Designing an antibody Fv against a bacterial heavy metal transport/detoxification protein

A small protein surface rich in charged side chains poses an awkward chemical problem. Its polar groups are already well served by water, so a binder must replace the hydrogen bonds it displaces while finding enough nonpolar surface to pack against. The site here, formed by helices and neighbouring loops of a bacterial heavy metal transport/detoxification protein (possibly a single domain of it), was of this kind.

Target sequence: MKYIFDVPDVSCGHCKMRIESALGKESEVTSCNVDIEAKTAEVESSLDADQLIHLIDEAGYDATLKA

Starting Fv: VH: QVQLVQSGAEVKKPGSSVKVSCKASGGTSSNYFASWVRQAPGQGLEWMGWIDTLFGETNYAQKFQGRVIITADESSNTAYMELNSLKSEDTAVYYCAKMRPDYDPLTGRVNLGILKIWGQGTMVTVSS VL: DIVLTQTPLSLPVSLGDQASISCRSSQSVLHSNGNTQLHWYLQKPGQSPKLLIYKVSNRFSGVPDRFSGSGSGTDFTLKISRVEAEDLGVYFCSQASQSNSITFGAGTKLELK

Folding the sequences together gives this model.
Amino acid sequence: MKYIFDVPDVSCGHCKMRIESALGKESEVTSCNVDIEAKTAEVESSLDADQLIHLIDEAGYDATLKA
Amino acid sequence: QVQLVQSGAEVKKPGSSVKVSCKASGGTSSNYFASWVRQAPGQGLEWMGWIDTLFGETNYAQKFQGRVIITADESSNTAYMELNSLKSEDTAVYYCAKMRPDYDPLTGRVNLGILKIWGQGTMVTVSS
Amino acid sequence: DIVLTQTPLSLPVSLGDQASISCRSSQSVLHSNGNTQLHWYLQKPGQSPKLLIYKVSNRFSGVPDRFSGSGSGTDFTLKISRVEAEDLGVYFCSQASQSNSITFGAGTKLELK
């Protein structure tokens, strides 16, 4: 399932790398892309949105599911 | 779900050094911030510093600058705190904690944050 | 460094009482990102500290709703609506509003009369 999250605190390449590293370690995450300018994370995964938000929070960022 | 397990208690002589380990298990990765806090007997809490295990960056409290070295080993998911030139006033319980940083939205720089998950503590006694 | 002053240092209670603990900061704990970086931890006897409240009023996961935090500026309060035996221990306020310094209050010991 494909999700798009708003991640308002993303501002640089380190932010992108940190989030993508945390998500990419999960085998259930098949793709992820953080857009620094849009401040979004696009994730393909069998995990649900709450689980993905938890992973992004563990990387140090607040995330909300984009409607 | 993440657990932090620290190395055992140590008894040290003044002038020596101690290295306390903090192993993370049950978590998502080694890319986290480890922070170290100590508590002298009957006293409050004192922050010592943190390490960003992804980029290797460290930040130390001014009081411990020059005496503390915080490191991490990604292959074992273990952070370490080494305190040198020990004195009797360094007798304390030393805690590691997983820190959720707070980021500056303009620069993305890592700032200090909340200490979400704490290890069990390691008693270090410095006595002659 | 920002100094946090907690009052009282000792708070004897009976089970079922309401408890209130004050934390005052020597200067603003508002971070440049707009968050007020004032947090509360509980250390039960013989245990490590545990996070209770973050950013003034947000309860951490698993914290009962009898705990509430409030405040603004330099004055902050932790309230327990009905004290239970599991709530006994030392409460610390903490700030993380500066880039190189986390500081803690001296602690408030919540204990039975």

Binder residues are marked VH or VL and numbered sequentially along each chain, without an antibody numbering scheme. All structures and binding changes were predicted by computation, and none was checked by measurement.

In the starting model, VH CDR-H2 lay against target H14, M17 and R18, CDR-H1 reached target L55 and R18, and CDR-H3 met target S11 and the stretch from D57 to D62. Each design was made from, and compared with, the best design so far, called the reference.

1. The first design combined VH N31→S, L54→V and Y103→E. VH N31 had grazed target R18, S21, A22 and K25, and VH L54 had packed on target R18. VH Y103 had rested on target G60 and Y61 and hydrogen-bonded to the A59 backbone. The design was less likely to bind, by the model, and was set aside. No reliable pose emerged. Replacing a ring with a carboxylate near an acidic stretch may have been costly, but the three changes could not be separated.

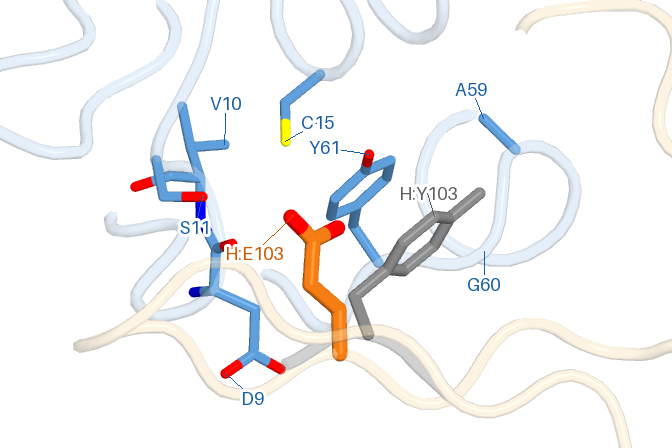
VH Y103→E is laid onto the earlier pose near target A59, G60 and Y61, with the old side chain gray, the new one orange and target residues blue. Dashes in these pictures mark polar contacts in a single prediction; the description keeps to bonds found in a majority of the models.

2. Next came VH T28→I and Y32→Q in CDR-H1. VH T28 had packed on target L55, while VH Y32 had made no steady contact. The pair was predicted to boost binding, and the design became the reference. VH I28 packed on target E26 and L55, and its backbone hydrogen-bonded to H54. VH Q32 packed on target R18 and A59 and bonded to the R18 backbone, while VH S29 and S30 gained hydrogen bonds to target E58. A more hydrophobic side chain and a slimmer polar one probably seated the loop better, though neither could be credited alone.

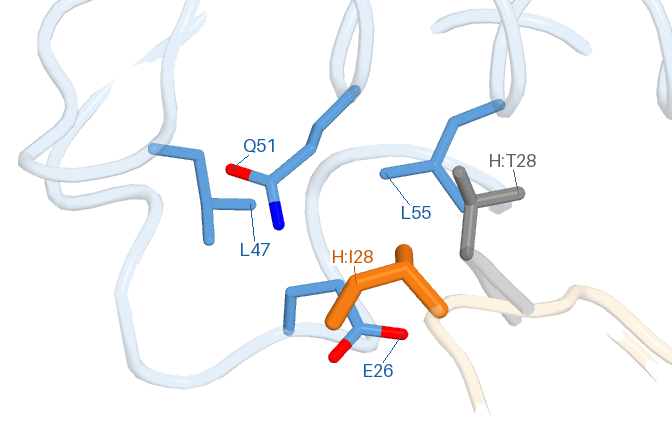
VH T28→I is shown near target E26, Q51 and L55, with the old binder laid onto the new pose.

3. VH D52→L, K98→I and R100→K all altered charged residues. VH D52 had formed a salt bridge with target R18, and VH K98 with target E58. VH R100 had paired with target D57 and D62 and packed on G60 and Y61. The result was a large predicted loss, so the reference stood. The complex could not be modelled with confidence. Leucine and isoleucine cannot form salt bridges, which suggested that charge pairing mattered, without showing which pair mattered most.

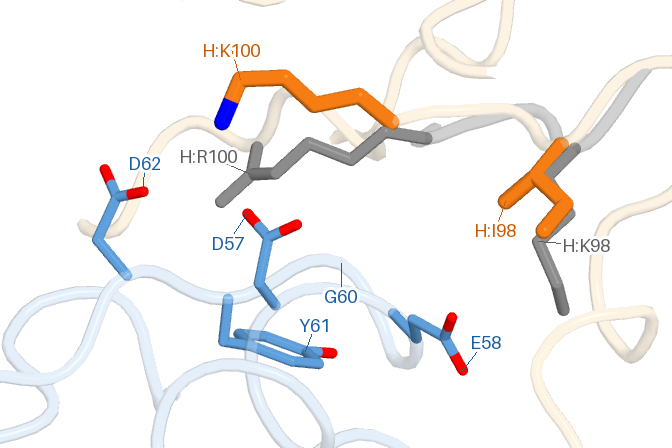
VH R100→K and K98→I are laid onto the earlier pose beside target D57, E58 and D62.

4. VH P101→G was made alone, at a CDR-H3 proline that had packed on target G60. Predicted affinity was lower, and the change was dropped. The glycine only brushed target E58 and G60, and packing was also lost between VH F33 and target A59 and between VH K98 and target E58. In this setting the proline ring may have supplied both contact surface and loop stiffness.

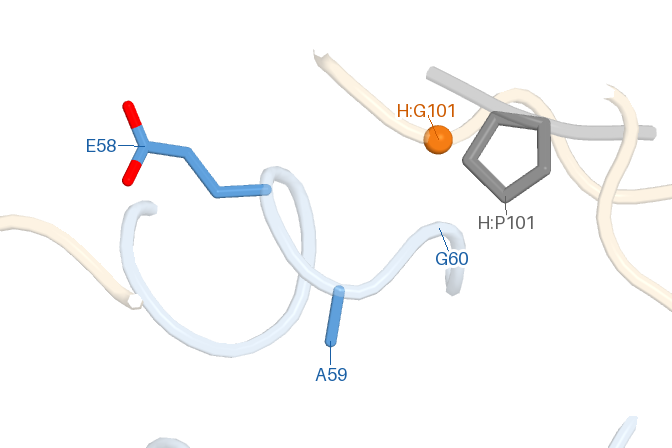
VH P101→G is shown beside target E58, A59 and G60.

5. This design carried VH D52→Q, P105→Q and V110→K. VH D52 had paired with target R18, whereas VH P105 and V110 had made only glancing contact with target S11 and R18, respectively. It was predicted to bind far more weakly and was discarded. No dependable pose was found. Removing a negative charge and adding a positive one near target R18 plausibly made that region repulsive, although losing the proline could also have contributed.

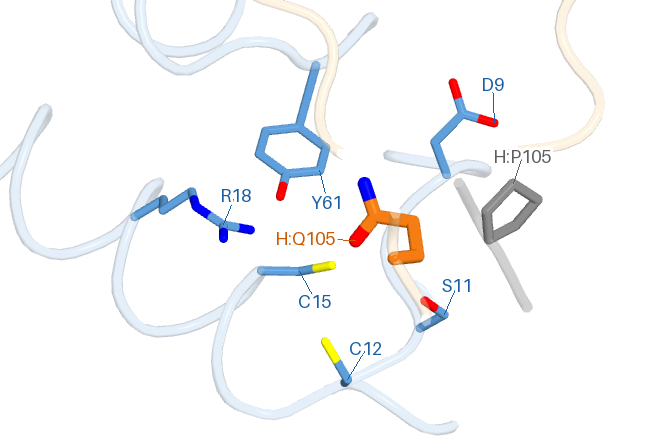
VH P105→Q is shown near target D9, S11 and C12.

6. VH R100→L replaced the arginine that had formed salt bridges with target D57 and D62 and packed on G60 and Y61. The change was predicted to diminish binding and was not kept. The model settled on no convincing pose. Leucine offers packing but no charge, so this isolated change suggested that the target aspartates needed a positive partner.

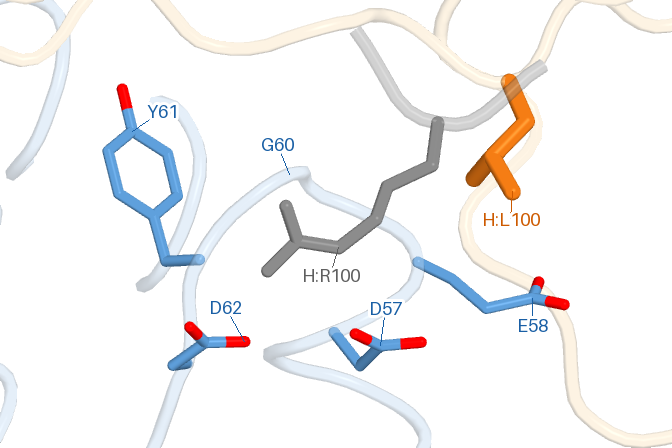
VH R100→L is shown beside target D57, G60, Y61 and D62.

7. VH V110→L lengthened a side chain that had only skimmed target R18. This gave a predicted gain and a new reference. VH L110 now packed on target R18, although VH K98 lost its packing on target E58. An arginine has a nonpolar stalk beneath its charged tip, and the extra carbon probably let leucine reach that surface.

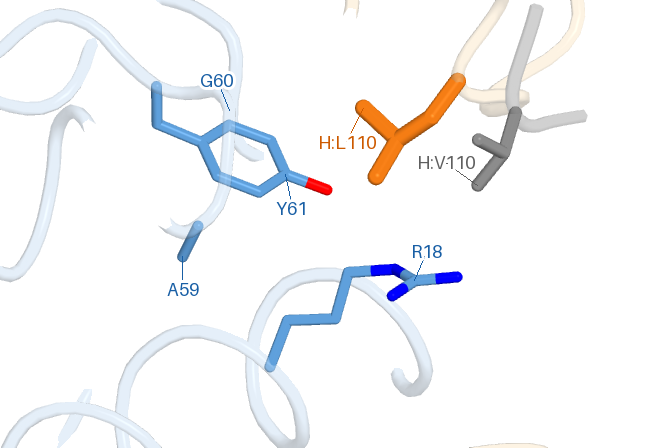
VH V110→L is shown near target R18, A59 and Y61.

8. VH N111→L changed the adjacent residue, which had no steady contact with the target. Predicted affinity was essentially unchanged, and the reference was retained. The leucine found no lasting partner either, so its added hydrophobicity presumably had nothing to act on.

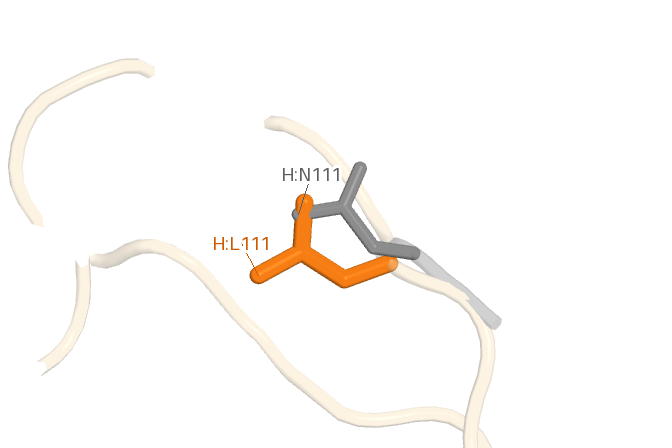
VH N111→L is shown with no target residue close enough to be drawn.

9. VH N31→I, F33→Y and L54→V were made together. VH N31 had grazed target K25 and E58, VH F33 had packed on target R18 and A59, and VH L54 on target R18 and S21. The design was about as likely to bind as the reference, by the model, and was not adopted. VH Y33 hydrogen-bonded to the target A59 backbone but no longer packed on R18. VH V54 kept the leucine's partners, and VH I31 only brushed target K25. VH I28 gained target Q51 while losing E26 and H54, and VH S30 lost target A22. Gains and losses may have cancelled.

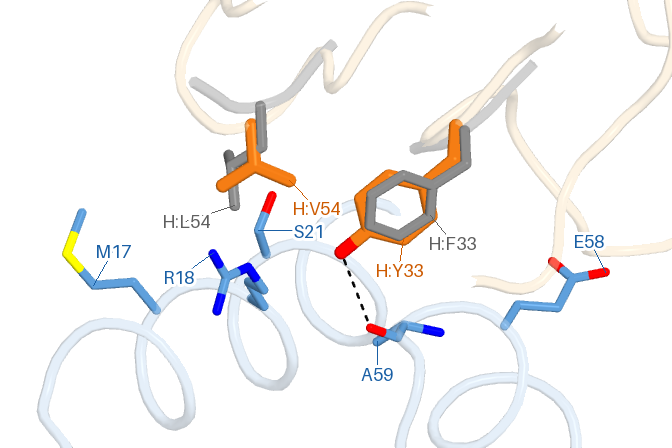
VH F33→Y and L54→V are shown near target R18, S21 and A59.

10. VH F55→N replaced the CDR-H2 ring that had packed on target H14, M17 and R18. The design was predicted to bind more weakly and was rejected. The asparagine made only slight contact with target R18. A small polar amide evidently could not cover the helix face as phenylalanine had.

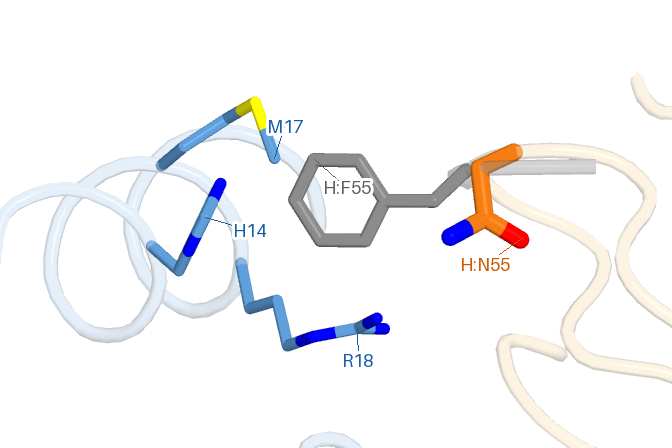
VH F55→N is shown beside target H14, M17 and R18.

11. VH L54→Y was paired with R100→K. VH L54 had packed on target R18 and S21. VH R100 had formed salt bridges with target D57 and D62, packed on D57, G60 and Y61, and bonded to the D57 and G60 backbones. A predicted loss followed, leaving the reference in place. VH Y54 packed on target M17 and S21, leaving R18. VH K100 kept the salt bridges but lost the backbone bonds and the packing on target G60 and Y61. VH K98 regained packing on target E58, while VH N77 lost a bond to target K25. Either change could have been responsible.

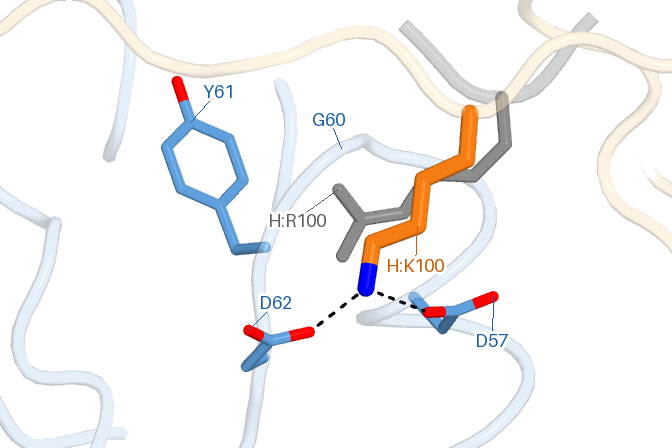
VH R100→K is shown beside target D57, G60, Y61 and D62.

12. VH N31→I and F33→Y were tried again, now with G108→E. VH N31 had grazed target K25 and E58, VH F33 had packed on target R18 and A59, and VH G108 had lain loosely by target S11 and C12. Predicted affinity was much higher, and all three changes entered the reference. VH Y33 again bonded to the target A59 backbone, and VH I28 shifted as in design 9. VH L54 gained packing on target M17, and VH S29 on target E58, but VH I31 and E108 made only marginal contact. The contrast with design 9 pointed to adding VH E108, keeping VH L54, or both. The contacts did not explain the size of the gain.

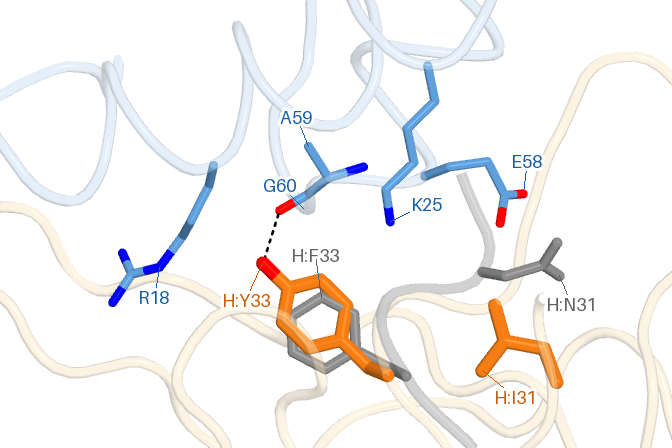
VH F33→Y and N31→I are shown near target R18, K25, E58 and A59.

13. VH R100→K and P101→G were combined with VL H31→L. VH R100 had engaged target D57, G60, Y61 and D62, VH P101 had packed on target G60, and VL H31 had made no steady contact. The design was predicted to bind more tightly and replaced the reference. VH K100 concentrated on target D57, with a salt bridge, packing and a bond to its backbone. VH G101 formed a backbone-to-backbone hydrogen bond with target E58, and VL L31 stayed clear of the target. VH S30 and I31 gained backbone bonds to target E26 and K25, respectively, although VH S29 and Q32 lost some packing. Glycine has the backbone NH that proline lacks, which may have helped. Since it had brought a predicted loss in design 4, any benefit probably depended on the surrounding changes.

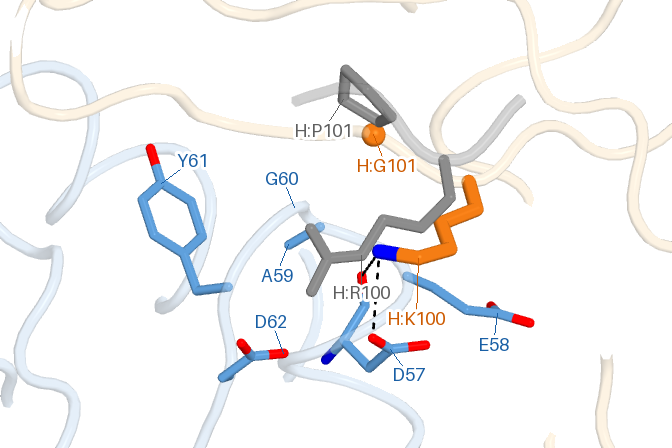
VH R100→K and P101→G are shown beside target D57, E58, G60 and D62.

14. VH Y33→V replaced the tyrosine that had packed on target A59 and hydrogen-bonded to its backbone. The change was predicted to diminish binding sharply and was abandoned. No trustworthy pose remained. Both phenylalanine and tyrosine had supported an interface here, so valine was probably too short to do the work of an aromatic ring.

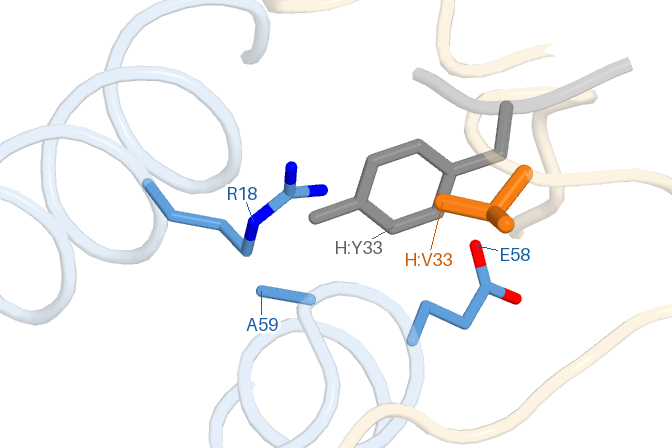
VH Y33→V is shown near target R18, E58 and A59.

15. VH I28→V, P105→G and L110→G each shrank a side chain. VH I28 had packed on target E26, Q51 and L55, VH P105 on target D9, and VH L110 on target R18. The design was far less likely to bind, by the model, and the reference stood. Its pose could not be established. Packing was probably stripped from several places at once, and the new glycines may have loosened CDR-H3.

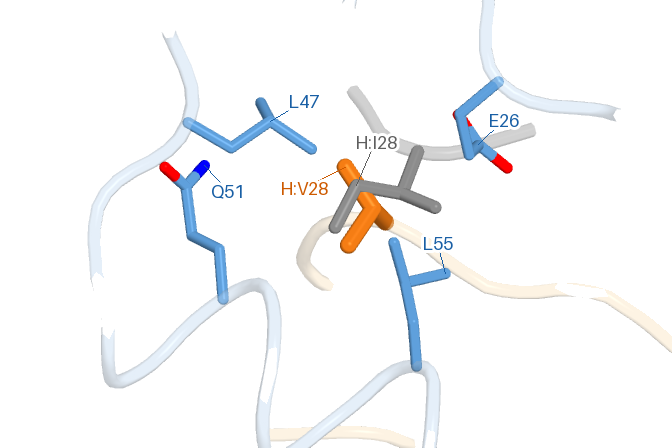
VH I28→V is shown near target E26, Q51 and L55.

16. VH Y33→F and G101→P restored earlier residues, alongside VH K116→R. VH Y33 had packed on target A59 and bonded to its backbone, VH G101 had bonded to the target E58 backbone, and VH K116 had paired with target D57 and E58. The predicted loss was large, and none of the changes was kept. VH F33 still packed on target A59 but lacked the hydrogen bond, VH P101 only grazed target G60, and VH R116 paired with target D57 alone. VH S30 and I31 lost their hold on target K25 and E26. Regained contacts, including VH D52 and F55 with target R18, apparently did not compensate. The lost polar bonds offered a likely explanation, though no single change could be blamed.

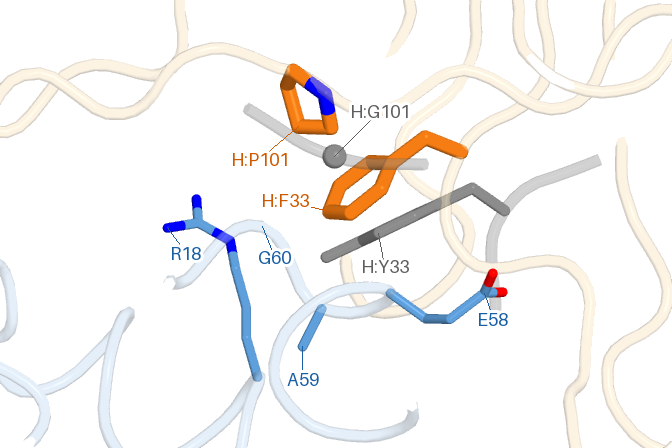
VH Y33→F and G101→P are shown near target E58, A59 and G60.

Design 13 was the best overall, with a confidently modelled interface and a predicted affinity far above that of the starting Fv. It carried VH T28→I, N31→I, Y32→Q, F33→Y, R100→K, P101→G, G108→E and V110→L, together with VL H31→L.

Final Fv: VH: QVQLVQSGAEVKKPGSSVKVSCKASGGISSIQYASWVRQAPGQGLEWMGWIDTLFGETNYAQKFQGRVIITADESSNTAYMELNSLKSEDTAVYYCAKMKGDYDPLTERLNLGILKIWGQGTMVTVSS VL: DIVLTQTPLSLPVSLGDQASISCRSSQSVLLSNGNTQLHWYLQKPGQSPKLLIYKVSNRFSGVPDRFSGSGSGTDFTLKISRVEAEDLGVYFCSQASQSNSITFGAGTKLELK

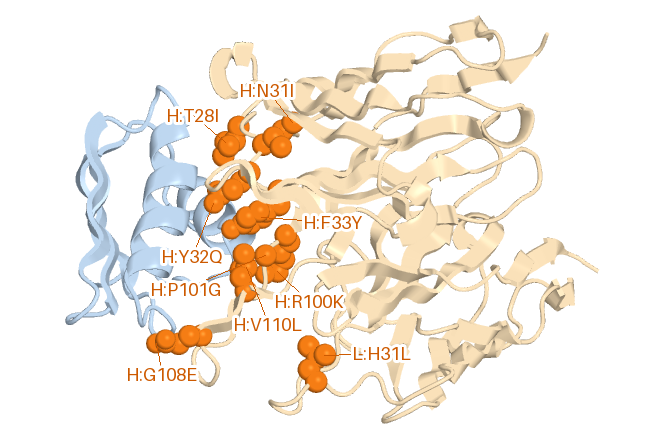
The whole final complex is shown with the target pale blue, the binder pale orange and the side chains that differ from the start as orange spheres.

The predictions favored a binder that met this target through VH, with positive charge facing target D57 and E58. VH K98, K100 and K116 supplied it in the final model. At VH 100, arginine or lysine could serve, depending on context. The target backbone from D57 to G60 also offered hydrogen bonds, taken up by VH Y33, K100, G101 and Y103. VH 33 needed an aromatic ring, with tyrosine in the best design, while glycine at VH 101 was favored only in combination with other changes.

Around this polar centre, the models favored substantial hydrophobic side chains: VH I28 on target L55, VH L54 and F55 along the helix bearing target H14, M17 and R18, and VH L110 on target R18. Polar groups completed the edges, with VH Q32 bonding to that helix's backbone, VH E108 to target S11, and VH T53 and E74 to target K25.

The clearest things to avoid, by these predictions, were removing the charge at VH 100 and replacing the rings at VH 33 or 55 with small side chains. Combined changes also counselled against putting positive charge near target R18, an acid at VH 103, or smaller residues at several packing positions at once. Hydrophobicity added out of the target's reach, as at VH 111, brought no predicted benefit.